User: The target is an addiction module antidote protein from Pseudomonadota, possibly just one domain of it. Where does this nanobody sit on it?

Target: MPIQTEPFDAARYLESPEAQAELLSDAFQNGDASYIATTLGVIARARGMTLVAREAGVTREALYRTLSAEGDPKLSTLLGVMKALNISLHAEMRQ

Starting nanobody: QVQLVESGGGMVQPGGSLRLSCAASGFTFRKYFMSWVRRAPGKGPEWVSDIFAYGGFTYYADSVKGRFTISRDNAKNTLYLQMNSLKPEDTALYYCVKEDTGSPEPIGSWGQGTQVTVSS

Structure prediction before any mutation:
Amino acid sequence: MPIQTEPFDAARYLESPEAQAELLSDAFQNGDASYIATTLGVIARARGMTLVAREAGVTREALYRTLSAEGDPKLSTLLGVMKALNISLHAEMRQ
Amino acid sequence: QVQLVESGGGMVQPGGSLRLSCAASGFTFRKYFMSWVRRAPGKGPEWVSDIFAYGGFTYYADSVKGRFTISRDNAKNTLYLQMNSLKPEDTALYYCVKEDTGSPEPIGSWGQGTQVTVSS
């Protein structure tokens, strides 16, 4: 009986909300749009991409593409995703 | 063309150490989430460790936490796995995986693997 291999999604192992928030904070501090997009993509996959896409008002496939290393989400999409994930943004002035 | 070439495997006694490398080409390495995944004989894939884009965050399976260290050198397009305190249950084919983040299927590019054998 041949052994079936399954696709493996390493994002499943990032399930802690605290770790997710820390990762996203690091991405914003880095300031790279690609890093921010992929980080939100990892978090959305960990929480359920279908639900997040519905609440953000985009198709599931569009969300996968937008939140990828090659994606560049519009600000409205980014904010919709963060709202769907119950993530708040706060700004501080750097000294 | 995406290429991932793992190396550094071998035979080692329990308690020993190995350092795996994965040379990457054909994509902008620093932008991608990278993983190590292993397959023991007759078993499905087991996630070992992740390192996020740019190298800011690392995560480990409980079975390897404290013994294995993932790292990356973005200037050399190379992923590493330092494996210390090796056990017989670490025996497996170890794969470097680049995850495709633009598809609903978590289908990544996988290398051919490097064999790690820990003999008791």
């Amino acid at each position: 009986m041949p052994i079936q291999t399954e696709p493996f999604d390493a994002a499943r192992y990032l399930e802690s909300p605290e770790a997710q928030a820390e990762l996203l904070s690091d991405a914003f501090q880095n300031g790279d749009a690609s890093y921010i997009a992929t980080t939100l993509g990892v978090i959305a996959r960990a929480r359920g991409m279908t639900l997040v896409a519905r609440e953000a008002g985009v198709t599931r496939e569009a969300l996968y593409r937008t939140l990828s290393a090659e994606g560049d989400p519009k600000l409205s999409t980014l904010l919709g995703v963060m709202k769907a994930l119950n993530i708040s943004l706060h700004a501080e002035m750097r000294q | 063309q995406v290429q991932l070439v793992e190396s550094g495997g071998g035979m080692v006694q329990p308690g020993g150490s190995l350092r795996l490398s994965c040379a990457a080409s054909g994509f902008t390495f620093r932008k991608y989430f990278m993983s190590w995944v292993r397959r023991a004989p007759g078993k499905g894939p087991e996630w070992v460790s992740d390192i996020f884009a740019y190298g800011g965050f690392t995560y480990y399976a409980d079975s390897v936490k404290g013994r294995f260290t993932i790292s990356r050198d973005n200037a050399k397009n190379t992923l590493y796995l330092q494996m210390n305190s090796l056990k017989p249950e670490d025996t497996a084919l170890y794969y470097c995986v680049k995850e495709d983040t633009g598809s609903p299927e978590p289908i990544g590019s996988w290398g051919q693997g490097t064999q790690v054998t820990v003999s008791s």

Reply: It lies across several helices and neighboring loops. All structures and effects here are computed by modelling and comparing interfaces, not measured. Numbering is sequential along each chain rather than by antibody convention.

User: In the binder's CDR2, Tyr54 touches target Tyr35 and hydrogen-bonds to Asp32. What does tyrosine 54 to leucine do?

Reply: It is predicted to be harmful. No reliable binding arrangement emerges, perhaps because leucine lacks both the ring and the hydroxyl.

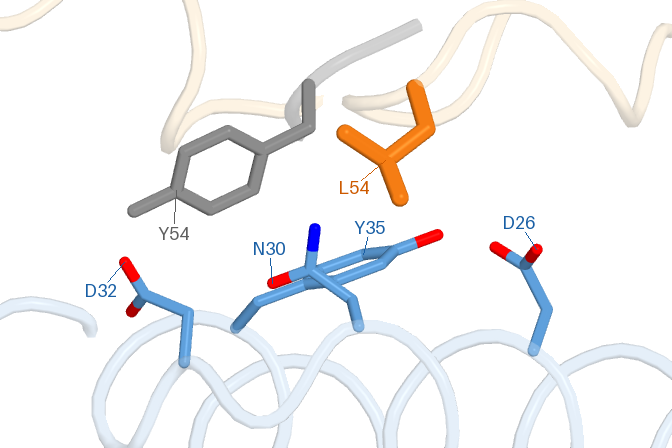
Tyrosine 54 to leucine, with the old side chain gray, the new one orange, and target residues including Asp32 and Tyr35 blue. The close-ups each come from a single predicted structure, whose polar contacts are dashed; only those that persist from model to model count as bonds in the text.

User: Binder Ser35 has no consistent target contact. What about serine 35 to glutamate?

Reply: That is computed to be unfavorable. The nanobody cannot be placed with confidence; a longer, charged side chain may fit poorly here.

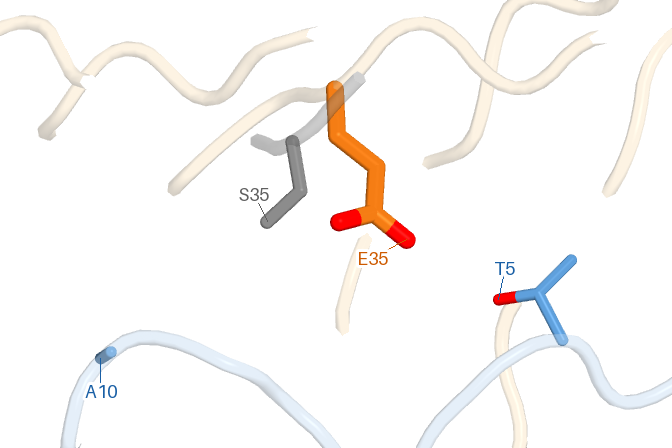
Serine 35 to glutamate, with target Thr5 and Ala10.

User: And threonine 101 to glutamine, in CDR3? Threonine touches target Ser68 and hydrogen-bonds to Ala69's backbone.

Reply: It is predicted to be harmless but no improvement, so the starting design stays. Glutamine keeps both contacts and also reaches target Thr38, apparently to little effect.

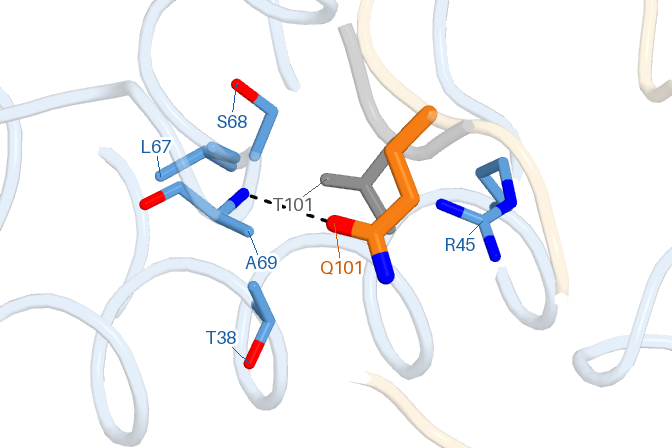
Threonine 101 to glutamine, with target Thr38, Ser68 and Ala69.

User: Binder Ala53 rests against target Tyr35. How does alanine 53 to histidine fare?

Reply: The modelled interface improves greatly, making this the best design so far. Histidine contacts both target Tyr35 and Thr38, probably filling space alanine leaves empty. Binder Lys31 also gains a salt bridge to target Glu70.

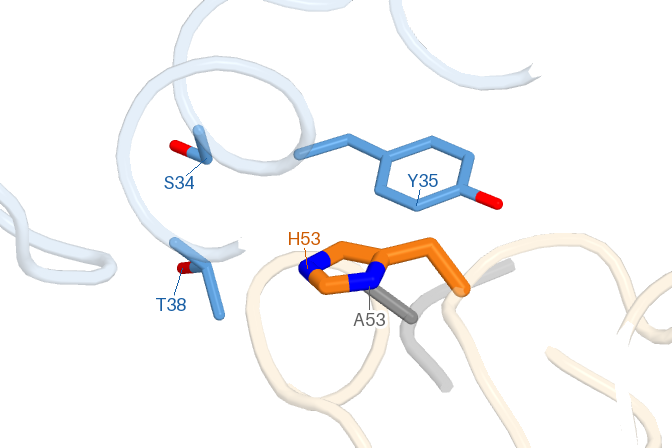
Alanine 53 to histidine, with target Tyr35 and Thr38.

User: From there, what about aspartate 50 to tyrosine with tyrosine 54 to tryptophan? The originals hydrogen-bond to target Tyr13 and Asp32, respectively.

Reply: The pair is computed to be strongly unfavorable. Tyr50 meets target Ala10, and Trp54 spreads over target Asp26, Ala27, Asn30 and Tyr35. Losing both hydrogen bonds may be the cost, though neither mutation can be blamed alone.

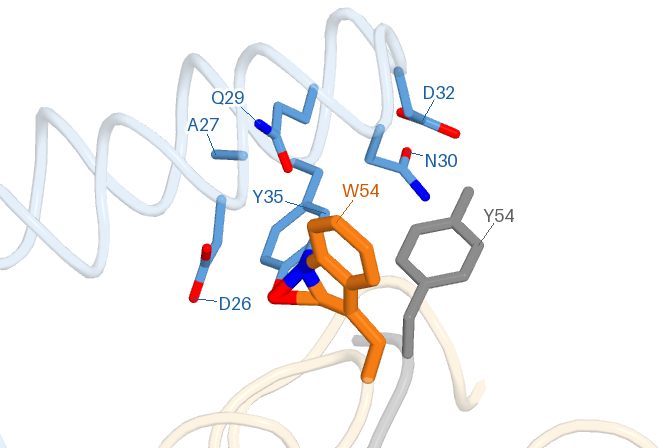
Tyrosine 54 to tryptophan, with target Asp26, Asn30, Asp32 and Tyr35.

User: Binder Phe52 nestles among target Tyr13, Leu23 and Tyr35. What follows from phenylalanine 52 to threonine?

Reply: The modelled interface deteriorates. Threonine retains only Tyr35, and seems too small to span this hydrophobic patch.

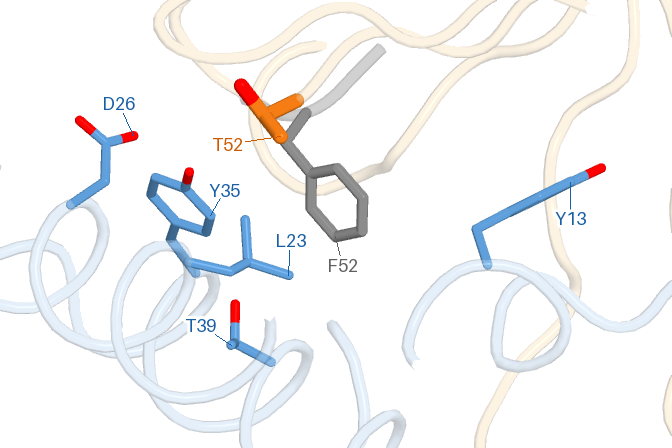
Phenylalanine 52 to threonine, with target Tyr13, Leu23 and Tyr35.

User: And tyrosine 32 to alanine, in CDR1? The tyrosine lies against target Ala69 and Glu70, hydrogen-bonding to the latter.

Reply: This is predicted to impair binding severely. No dependable docking remains, suggesting that the tyrosine anchors this target loop.

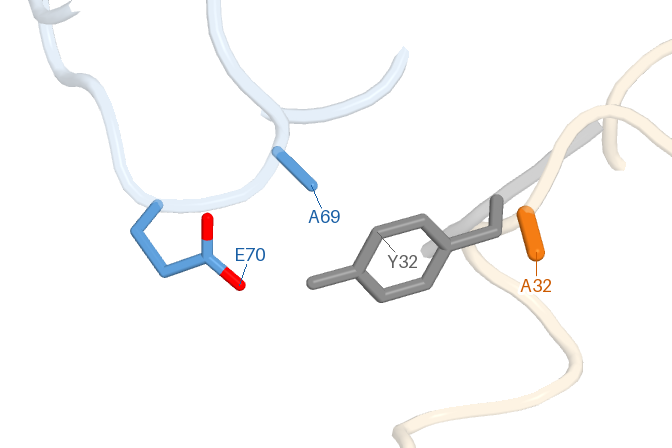
Tyrosine 32 to alanine, with target Ala69 and Glu70.

User: Binder His53 touches target Tyr35 and Thr38. What about histidine 53 to tryptophan?

Reply: It is predicted to be very harmful. Tryptophan keeps Tyr35 but trades Thr38 for target Thr39, and binder Lys31 loses its salt bridge. Histidine's size or polarity apparently suits this spot better than either alanine's or tryptophan's.

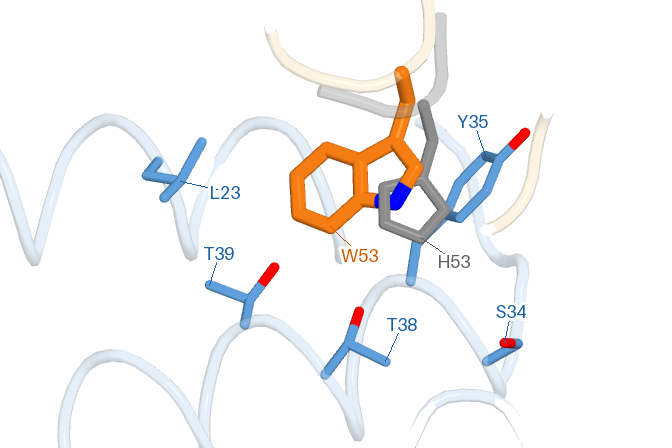
Histidine 53 to tryptophan, with target Tyr35, Thr38 and Thr39.

User: Binder Glu99 forms a salt bridge with target Arg45. What does glutamate 99 to isoleucine do?

Reply: It is computed to be favorable, and joins His53 in the best design so far. Isoleucine contacts target Phe8, the nanobody shifts, and the backbones of binder Thr101 and Pro104 hydrogen-bond to Arg45. Nonpolar packing and these bonds plausibly outweigh the lost salt bridge.

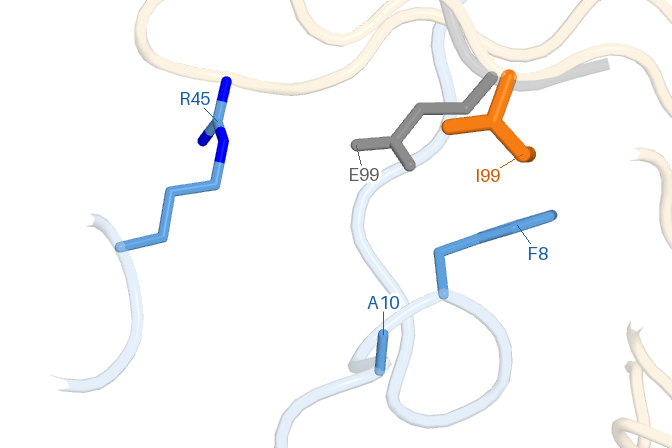
Glutamate 99 to isoleucine, with target Phe8 and Arg45.

User: On this background, binder Phe52 still touches target Tyr13, Leu23 and Tyr35. How does phenylalanine 52 to threonine fare now?

Reply: The modelled interface deteriorates sharply. Again only the Tyr35 contact survives, supporting the idea that the ring bridges this patch.

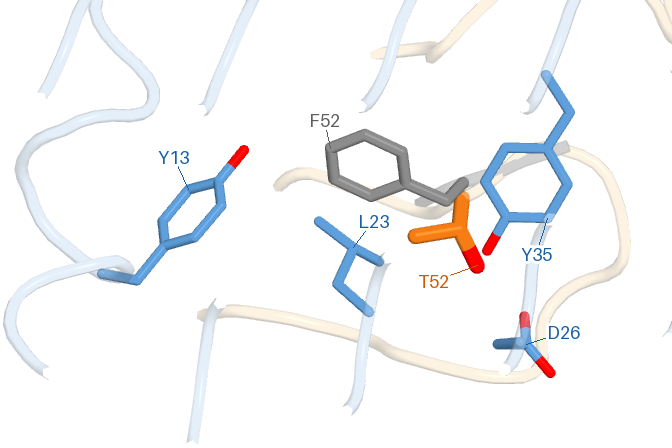
Phenylalanine 52 to threonine, with target Tyr13, Leu23, Asp26 and Tyr35.

User: The backbone of binder Ser103 hydrogen-bonds to target Arg45. And serine 103 to glycine?

Reply: The mutation is computed to be neutral and is not kept. The bond persists, presumably because it needs no side chain.

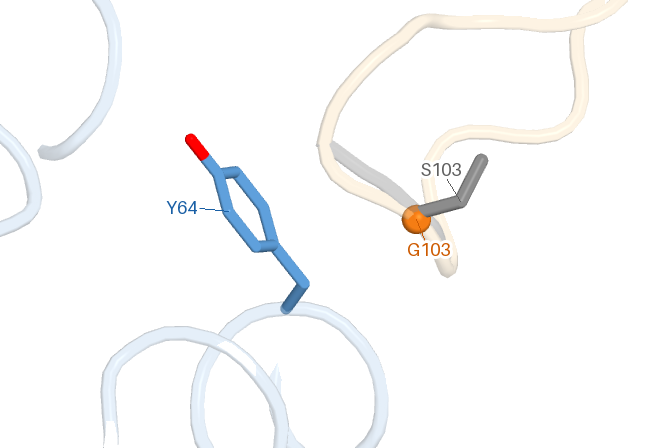
Serine 103 to glycine, with target Tyr64.

User: What about threonine 101 to proline with glycine 108 to asparagine? The threonine's backbone bonds to target Arg45, while the glycine grazes target Ile3.

Reply: Together they are predicted to impair binding. Proline keeps the bond and touches target Phe8, Thr38 and Val42, while asparagine finds no stable partner. Binder Pro104 loses its bond to Arg45, possibly reflecting a reshaped loop, but the two effects cannot be separated.

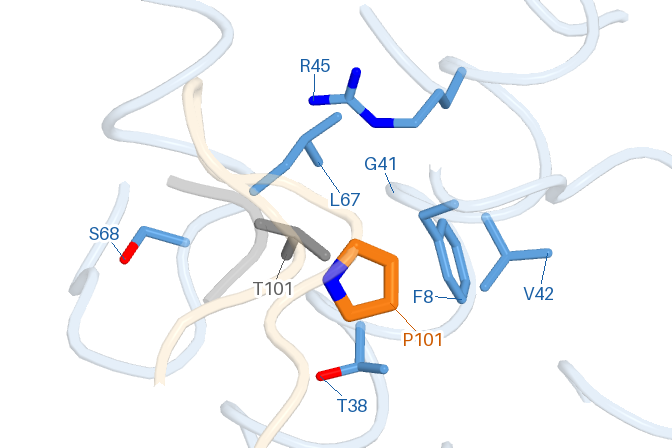
Threonine 101 to proline, with target Phe8, Thr38, Val42 and Arg45.

User: Binder Tyr59 leans on target Tyr13. What does tyrosine 59 to glycine do?

Reply: The variant is computed to be unfavorable. Glycine hardly reaches Tyr13, the nanobody moves, and binder Phe52 loses Tyr13 too. The ring at 59 may brace its neighbors.

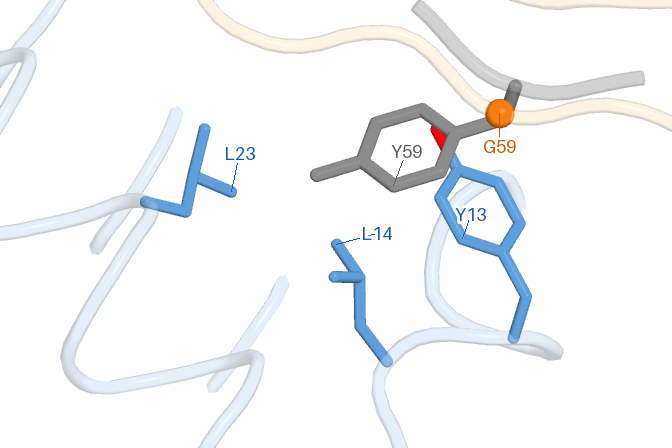
Tyrosine 59 to glycine, with target Tyr13, Leu14 and Leu23.

User: And arginine 30 to lysine with phenylalanine 57 to leucine? The arginine brushes target Asp32; the phenylalanine covers target Glu22, Leu23 and Asp26.

Reply: This pair is predicted to be harmful. Lysine has no lasting contact, leucine keeps the same partners, and binder Tyr32 loses its packing against target Glu70. The contacts do not clearly explain the result or single out either mutation.

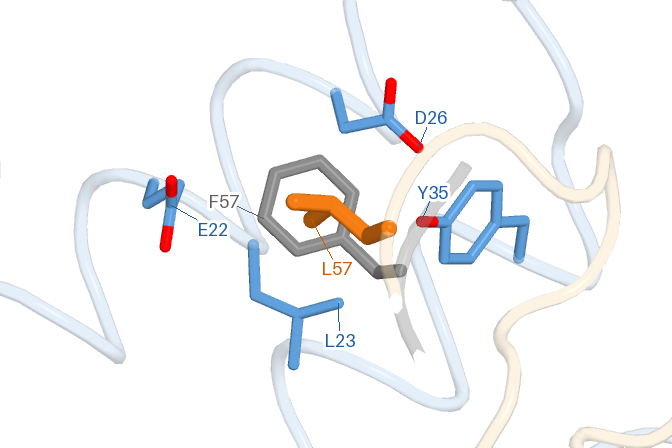
Phenylalanine 57 to leucine, with target Glu22, Leu23 and Asp26.

User: Binder Phe33 contacts target Thr38, and binder Gly108 skims target Ile3. What about phenylalanine 33 to leucine with glycine 108 to tyrosine?

Reply: The combination is predicted to improve binding, and both enter the best design so far. Leucine meets target Phe8, tyrosine lies against target Pro7 and Phe8, and binder Trp47 gains a backbone-to-backbone hydrogen bond with target Gln4. Better enclosure of the target's N-terminal segment probably helps, though the credit belongs to the pair.

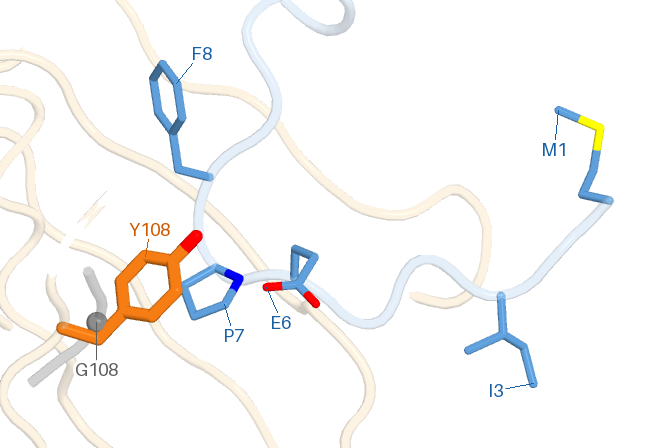
Glycine 108 to tyrosine, with target Pro7 and Phe8.

User: Binder Tyr54 touches target Asn30, Asp32 and Tyr35, still hydrogen-bonding to Asp32. How about tyrosine 54 to glycine?

Reply: It is computed to be highly unfavorable. Only a faint contact with Tyr35 remains, so the lost packing and hydrogen bond are the likely cause.

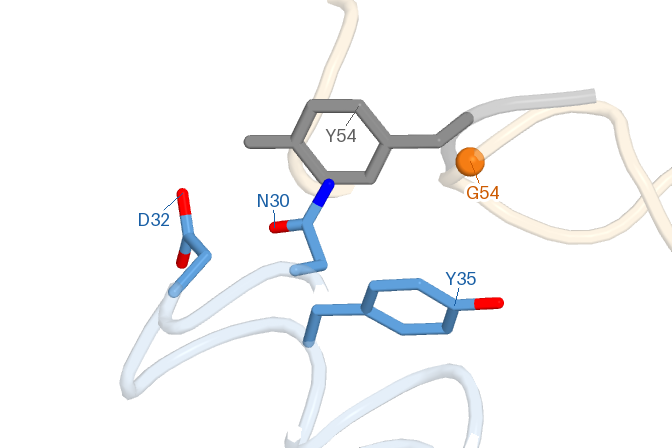
Tyrosine 54 to glycine, with target Asn30, Asp32 and Tyr35.

User: Which variant ranks highest overall?

Reply: The one combining phenylalanine 33 to leucine, alanine 53 to histidine, glutamate 99 to isoleucine and glycine 108 to tyrosine. Its interface is confidently modelled and improves greatly on the start.

Its sequence: QVQLVESGGGMVQPGGSLRLSCAASGFTFRKYLMSWVRRAPGKGPEWVSDIFHYGGFTYYADSVKGRFTISRDNAKNTLYLQMNSLKPEDTALYYCVKIDTGSPEPIYSWGQGTQVTVSS

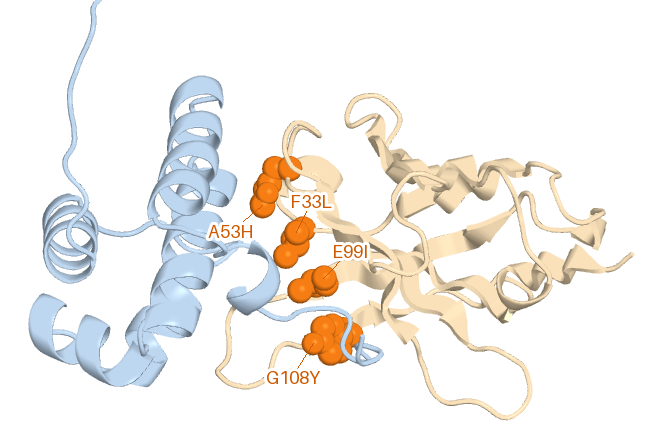
The whole final complex, target pale blue and binder pale orange, with side chains that differ from the start as orange spheres.

User: What does this target want from a binder?

Reply: The predictions favor a ring-rich CDR2: Phe52 spanning target Tyr13, Leu23 and Tyr35, a medium-sized His53 against target Tyr35 and Thr38, Tyr54 offering its hydroxyl to target Asp32, and Tyr59 covering target Tyr13. In CDR1, they favor Tyr32 hydrogen-bonding to target Glu70.

Around target Pro7 and Phe8, they favor hydrophobic packing from binder Ile99 and the Leu33 and Tyr108 pair, while the CDR3 backbone satisfies target Arg45.

They argue against shrinking the binder's aromatics at 32, 52, 54 and 59, or placing tryptophan at 53 or glutamate at 35. Extra contacts alone do not ensure better predicted binding; each side chain's size and chemistry must suit its patch.